# A helical minibinder against an oxidized purine nucleoside triphosphate hydrolase

The target is an oxidized purine nucleoside triphosphate hydrolase from Candidatus Campbellbacteria, or possibly one domain of it.

Target sequence: MDENETFVEGVCCFFNCGFKTILAKKTRKIGAGLWNGYGGKKEGDETPEETCIRELYTEAGVWIIPKHLKKVGEIYFHNMKNGRTVFTFKVHIFFVIQWGGEVTESEEMATPTEFLKDNLPYDEMMPADAEWLPFIMRGEKIVAHVFQDIENNIKTGATIVETVESFEKAC

The site combines a helical stretch bearing Ile53, Arg54 and Tyr57 with a loop bearing Trp63 and Ile65, followed by Pro66, Lys67 and His68. A 78-residue minibinder meets it with two helices.

Starting binder: MSEEHRQRVLRRFLLALEKFIRKNRDALEFAFEELEENRENGDPDEDEDIRRAVDAHLRASIRKFRRALREFRRELRR

Computed backbone of the complex, before any changes:
């Protein structure tokens, strides 16, 4: 068994505005001051889609139903210390293709701003984002593995990105 | 606690209440439109997905409103 660490599960959602997406500045916690998509950790028995519904309302003030989400990625953030994985944060990545209401600022996510999908502000985003986001912004579906230091999020190994046709959970 | 402070606290809570009502009304109207569009397809799984989405939204909305209520009560203390 190669996995001897705890999994944490969450989501990250990007609004699909044609050639643009909407990012906002995270106001607190890891990544504060950086541009990011909308999301957070799963709570209780939520499906990833239910987590998206809750977080999109809380952070952006919009509502959706599951068919308004297009799953485009699974990113495994392996948090490392002394060459060992301490925990892995599995993040389901969705495009939001339709929504009700207007995207508004929240206490958690400030200054929602449109960016061209091919010109995201990577210098002001989490360190590894430049290594996987371009794939999904071009319309590809991916499974990726990011290896980063648990304390400062600096890369500790090569990022692995694989293009996939679908996200198989089964069987 | 001054009268000015009390009025400010009340006004802030009433705005949170108004937002809570409006956002939930808008979400329900959106959900009704989706259910109506789905009637022609007859897919009970999608109807159930819509109902679960409304429930998830309402839970999140209620949680946010409860935060506003707790802050209101806290601000009323001296």
């Amino acid at each position: 068994m190669d996995e001897n660490e705890t999994f944490v599960e969450g989501v990250c959602c990007f609004f699909n505005c044609g050639f643009k997406t909407i990012l906002a500045k995270k106001t607190r916690k890891i990544g504060a001051g950086l541009w990011n998509g909308y999301g957070g950790k799963k709570e209780g028995d939520e499906t990833p889609e239910e987590t998206c519904i809750r977080e999109l309302y809380t952070e952006a003030g919009v509502w959706i139903i599951p068919k308004h989400l297009k799953k485009v990625g699974e990113i495994y953030f392996h948090n490392m210390k002394n060459g060992r994985t301490v925990f892995t944060f599995k993040v389901h990545i969705f495009f939001v293709i339709q929504w009700g209401g207007e995207v508004t600022e929240s206490e958690e996510m400030a200054t929602p701003t449109e960016f061209l999908k091919d010109n995201l502000p990577y210098d002001e985003m989490m360190p590894a984002d430049a290594e996987w986001l371009p794939f999904i912004m071009r319309g590809e579906k991916i499974v990726a593995h990011v290896f980063q230091d648990i304390e400062n999020n600096i890369k500790t190994g090569a990022t692995i990105v694989e293009t996939v046709e679908s996200f198989e959970k089964a069987c | 606690m001054s009268e000015e402070h009390r009025q400010r606290v009340l006004r802030r809570f009433l705005l949170a209440l108004e937002k809570f009502i409006r956002k939930n009304r808008d979400a329900l109207e959106f959900a009704f439109e989706e259910l109506e569009e789905n009637r022609e397809n007859g897919d009970p799984d999608e109807d159930e997905d819509i109902r679960r989405a409304v429930d998830a939204h309402l839970r999140a909305s209620i949680r946010k409103f409860r935060r506003a209520l707790r802050e209101f009560r806290r601000e009323l203390r001296r």

All structures and outcomes here are model predictions, and none comes from experiment. Each trial mutates the parent sequence, meaning the best design so far, and is compared with it.

## Around target Trp63 and Tyr57

Trial 1 puts histidine in place of the binder's Phe30 and lysine in place of Glu34. In the parent, Phe30 lies against target Trp63, His68, Trp99 and Gly100, while Glu34 touches target Ile65 and forms a salt bridge with Lys67. The variant ranks far lower and has no reliable pose. A more polar ring and a positive charge near target Lys67 could each be responsible.

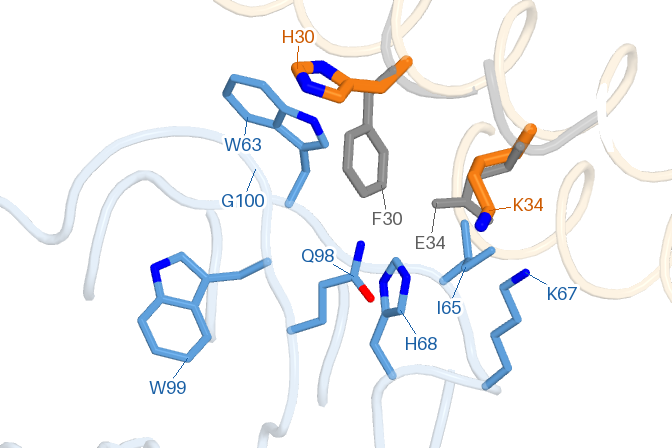
Histidine at 30 and lysine at 34, overlaid on the parent pose near target Trp63, Lys67 and His68, with old side chains gray, new ones orange and target residues blue. Dashes in these pictures mark polar contacts in a single prediction; only those that persist from model to model count as bonds in the text.

Trial 2 places tryptophan at the same Phe30, glutamine at Glu46, which pairs with target Lys67, and serine at Ala53, which touches target Ile65. Predicted affinity is essentially unchanged, and the parent is kept. The tryptophan meets target Trp63, Ile64, Ile65, His68 and Gly100. The glutamine hydrogen-bonds to target Lys67, and the serine to the backbone of target Ile64. These similar replacements seem to preserve the original roles.

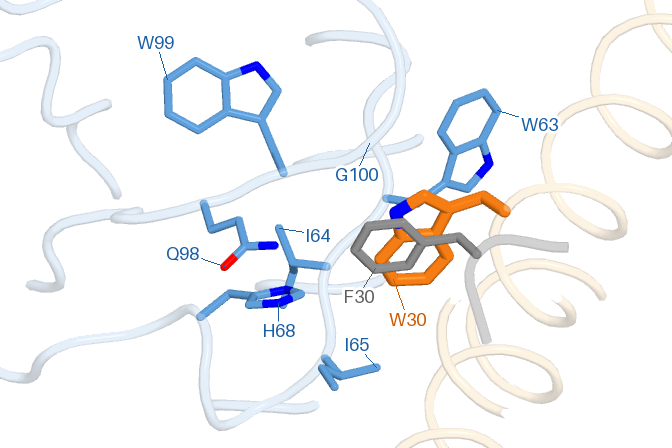
Tryptophan in place of Phe30, among target Trp63, Ile64, Ile65 and His68.

Trial 3 introduces aspartate in place of Glu37, which has no lasting target contact, and leucine in place of Ala60, which rests against target Arg54. The pair is disfavored by the calculation. No dependable pose emerges, perhaps because leucine crowds the target helix.

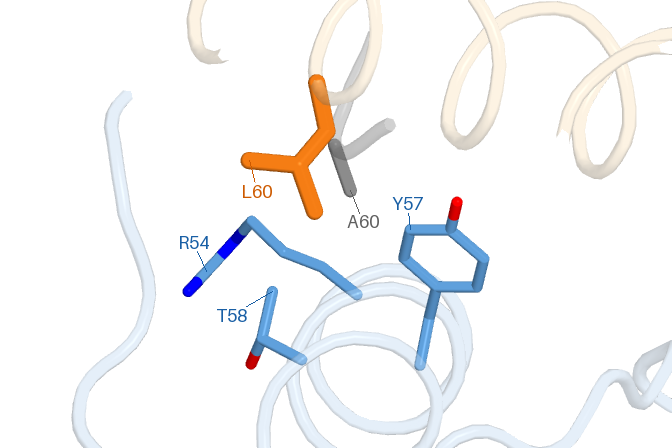
Leucine in place of Ala60, beside target Arg54, Tyr57 and Thr58.

In trial 4, tyrosine replaces Ala60 and leucine replaces Lys23, which touches target Tyr57 and hydrogen-bonds to the backbone of Gly61. Predicted affinity falls sharply, and the binder's placement becomes uncertain. Leucine cannot make that hydrogen bond, but the bulk of tyrosine is also a plausible cause.

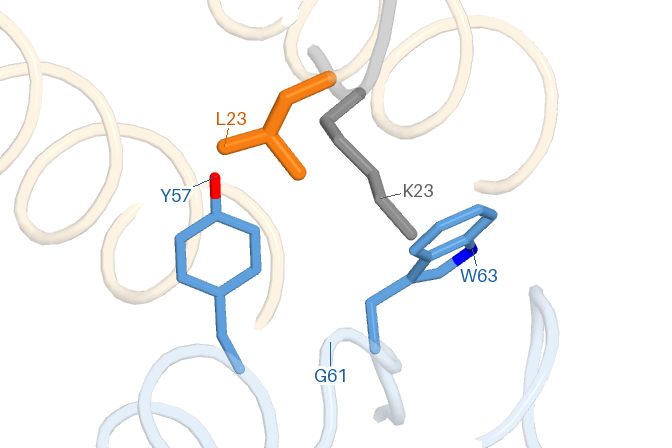
Leucine in place of Lys23, overlaid on the parent pose near target Tyr57, Gly61 and Trp63.

Trial 5 substitutes leucine for both Phe30, beside target Trp63, and Ala60, beside target Arg54. This variant is less likely to bind, by the model, and finds no convincing pose. Losing the flat ring may add to any crowding at position 60.

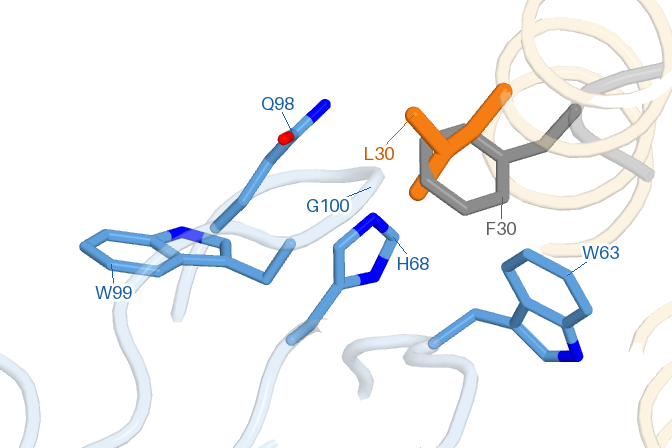
Leucine in place of Phe30, near target Trp63, His68 and Trp99.

Trial 6 combines arginine in place of Ala27, tyrosine in place of Phe30 and valine in place of His57. All three original residues touch target Trp63, and the histidine also touches target Tyr57. The variant ranks lower, again without a trustworthy pose. The surface facing Trp63 may not tolerate so much reshaping, though no single mutation can be blamed.

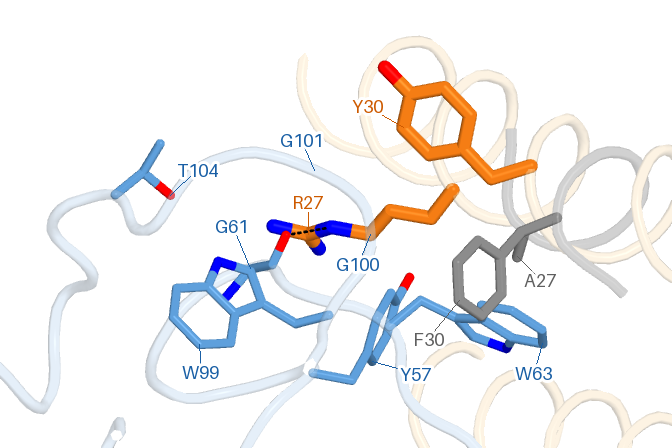
Tyrosine at 30 and arginine at 27, near target Tyr57, Trp63 and Trp99.

## The target helix and the Ile65 loop

Trial 7 puts isoleucine in place of Ala56, which touches target Ile53, and methionine in place of Ser61, which touches target Tyr57. The pair is predicted to stabilize the complex and is carried forward. Ile56 spans target Glu50, Ile53 and Arg54, while Met61 lies against Tyr57. Binder Ala60 shifts from target Arg54 to Tyr57, and binder Lys23 loses its Tyr57 contact and its hydrogen bond. The larger nonpolar side chains probably bury more of the target helix.

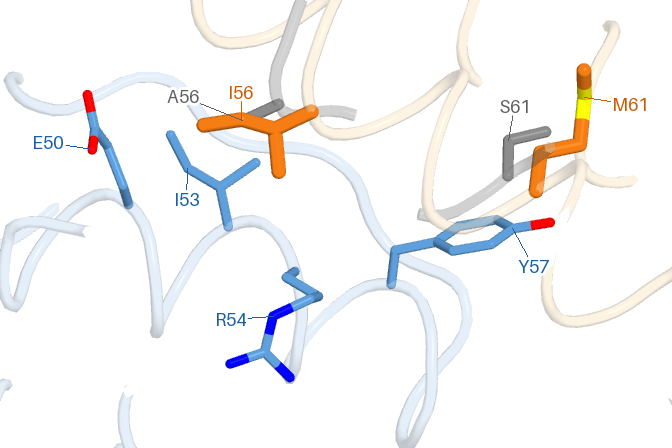
Isoleucine at 56 and methionine at 61, facing target Glu50, Ile53, Arg54 and Tyr57.

Trial 8 places alanine at Lys23, valine at Ala27 and proline at Glu34. In the new parent these touch target Gly61, Trp63, and Lys67 with His68, respectively. Predicted affinity falls. Val27 still meets target Trp63, but positions 23 and 34 disengage, and binder Phe30 loses target Trp99 and Gly100. Proline lacks a backbone NH and may distort the first helix.

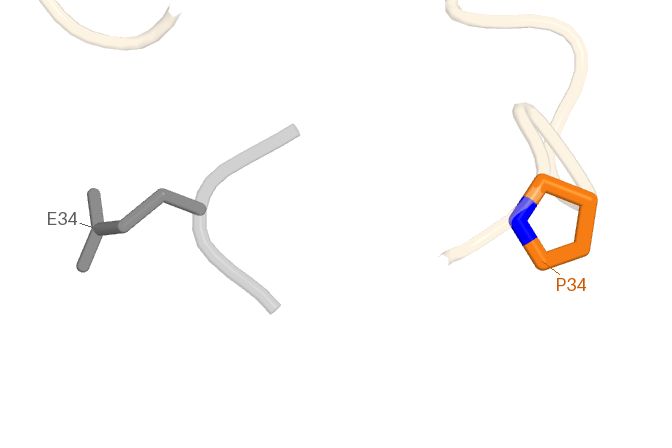
Proline in place of Glu34, with the parent overlaid on the variant's pose and no target residue near enough to draw.

Trial 9 puts lysine in place of Glu34, tyrosine in place of Arg52 and threonine in place of Lys64. The parent residues form salt bridges with target Lys67 and Glu50 and a hydrogen bond to the backbone of target Thr58, respectively. The set is strongly disfavored by the calculation. Tyr52 hydrogen-bonds to target Glu50 and binder Leu28 reaches target Trp63, but Lys34 and Thr64 only graze the surface. Losing both charge pairs may outweigh the new contacts.

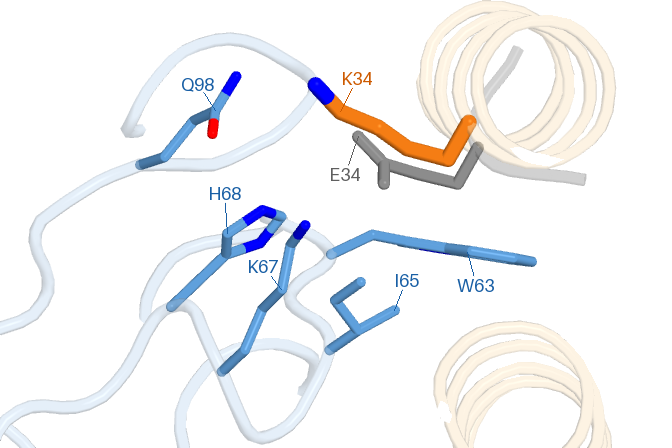
Lysine in place of Glu34, near target Ile65, Lys67 and His68.

In trial 10, histidine replaces Asn24, which hydrogen-bonds to target Tyr57, and glycine replaces Ala53, which sits against target Trp63 and Ile65. The variant ranks far lower. His24 makes no lasting contact and Gly53 only brushes the target, although binder Lys23 regains its hydrogen bond. Besides removing a packing methyl group, glycine may loosen the second helix.

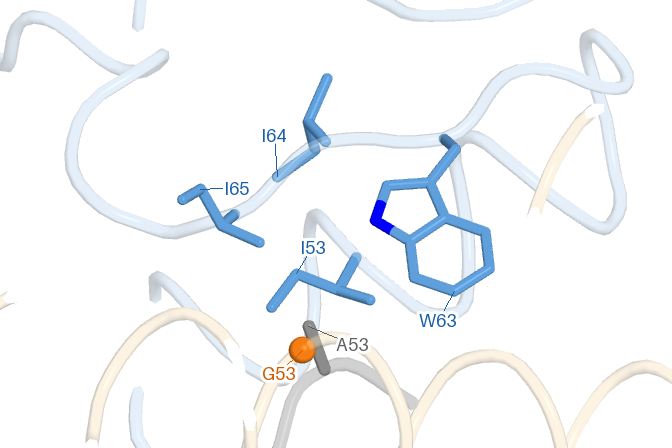
Glycine in place of Ala53, opposite target Ile53, Trp63 and Ile65.

Trial 11 brings serine in place of Ala31, which touches target Trp63, aspartate in place of Glu34, the partner of target Lys67, and tyrosine in place of Lys64, which bonds to target Thr58. Predicted affinity falls steeply. Ser31 keeps its contact, but Asp34 loses the salt bridge and Tyr64 is left without a partner. Aspartate may be too short to reach the lysine or cover target Ile65.

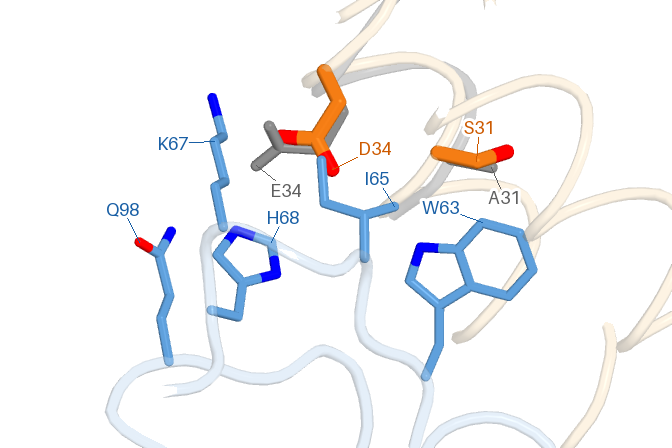
Aspartate at 34 and serine at 31, near target Trp63, Ile65 and Lys67.

## Target Ile65 and the charged rim

Trial 12 puts asparagine in place of Lys23, phenylalanine in place of Ala31 and arginine in place of Glu71. The first two originally touch target Gly61 and Trp63, respectively, while Glu71 has no regular partner. The combination is strongly favored by the calculation and becomes the parent sequence. Phe31 covers target Ile65, Arg71 forms a salt bridge with target Glu107, and Asn23 only skims target Trp63. Binder Phe30 trades target Trp99 for Ile64, and binder Lys64 loses its hydrogen bond. Nonpolar burial and the new charge pair could both contribute.

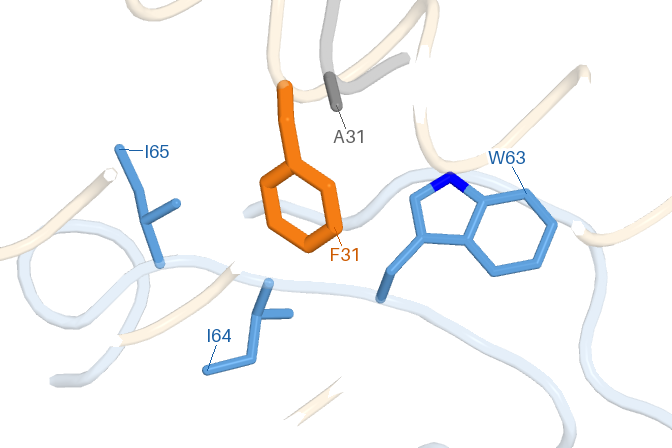
Phenylalanine in place of Ala31, beside target Trp63, Ile64 and Ile65.

Trial 13 places isoleucine at Glu46, leucine at Ala53 and glutamine at His57. In the parent these engage target Lys67, Ile65, and Tyr57 with Trp63, respectively. The variant is much less likely to bind, by the model. Leu53 touches target Ile53 and Ile65, but Ile46 disengages and Gln57 retains only target Tyr57. New salt bridges, from binder Glu37 to target Lys67 and binder Arg67 to target Glu108, apparently cannot compensate for the altered central packing.

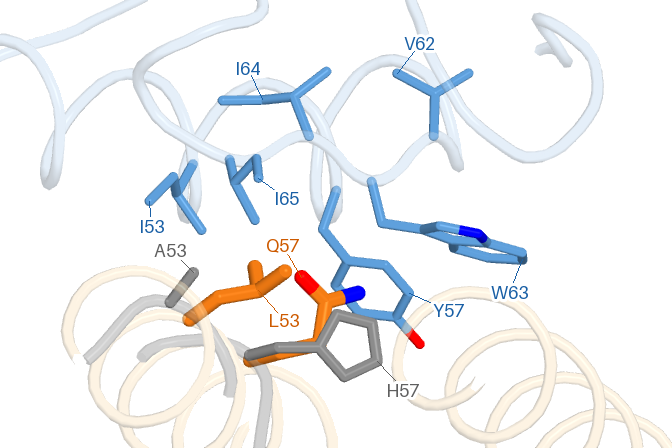
Leucine at 53 and glutamine at 57, near target Ile53, Tyr57, Trp63 and Ile65.

Trial 14 introduces leucine in place of Glu34, arginine in place of Glu36 and glutamate in place of Asp49. Glu34 currently meets target Ile65 and Lys67, Glu36 has no settled contact, and Asp49 touches target Pro66. Predicted affinity rises, and all three mutations are kept. Leu34 lies against target Ile65, Glu49 stays on Pro66, and Arg36 remains unengaged. Binder Asn24 hydrogen-bonds to target Tyr57, and binder Arg67 pairs with target Glu108. The salt bridge at 34 thus appears dispensable, perhaps because leucine suits the nonpolar Ile65.

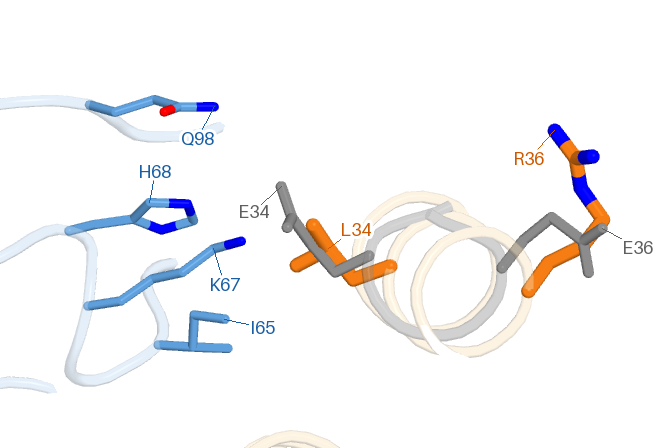
Leucine at 34 and arginine at 36, with target Ile65, Lys67 and His68.

Trial 15 puts serine in place of Ile50, which rests on target Ile65, along with leucine in place of Ala60 and phenylalanine in place of Met61, both neighbors of target Tyr57. The set is predicted to destabilize the complex greatly. Ser50 scarcely reaches target Ile65, and Phe61 loses contact. Leu60 touches target Arg54 and Tyr57, while binder Ile56 loses that arginine and binder Arg67 loses target Glu108. Extra bulk may displace the second helix just as serine removes nonpolar cover.

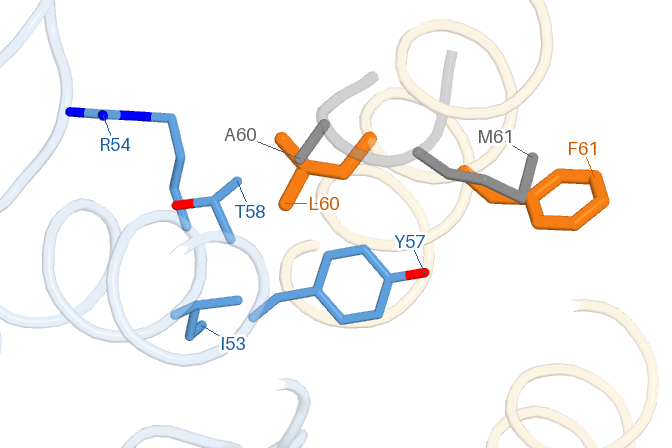
Leucine at 60 and phenylalanine at 61, facing target Arg54, Tyr57 and Thr58.

## The assembled interface

The best design comes from trial 14 and also carries the mutations of trials 7 and 12. It ranks far higher than the starting binder, and its interface is predicted with confidence.

Final binder: MSEEHRQRVLRRFLLALEKFIRNNRDALEFFFELLRENRENGDPDEDEEIRRAVDIHLRAMIRKFRRALRRFRRELRR

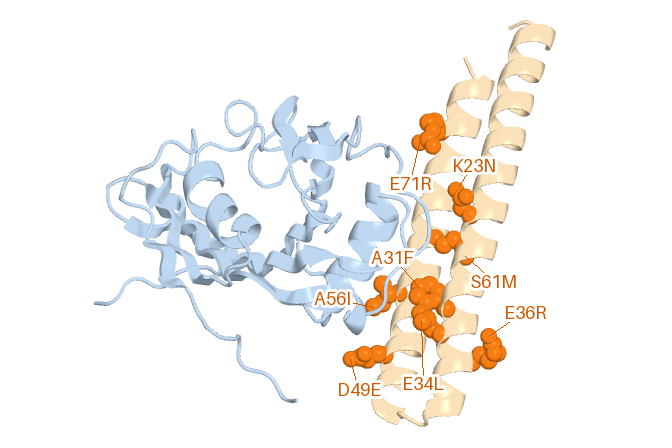
The final complex, with the target pale blue, the binder pale orange and side chains that differ from the start as orange spheres.

The predictions favor nonpolar cover for target Trp63 and Ile65: phenylalanine or possibly tryptophan at binder position 30, phenylalanine at 31, leucine at 34 and isoleucine at 50. Along the target helix they favor Ile56 and Met61, with Asn24 and His57 meeting target Tyr57. Small side chains suit binder positions 53 (alanine or serine) and 60 (alanine). At the rim, the favored design offers Glu46 to target Lys67, and arginines at 52, 63, 67 and 71 to target Glu50, Glu43, Glu107 and Glu108.

The calculations argue against bulk at binder position 60, glycine or leucine at 53, serine at 50, and lysine, aspartate or proline at 34. Histidine, leucine and tyrosine at 30 also appear only in disfavored variants. Since every trial changes several residues, these preferences are inferred from combinations.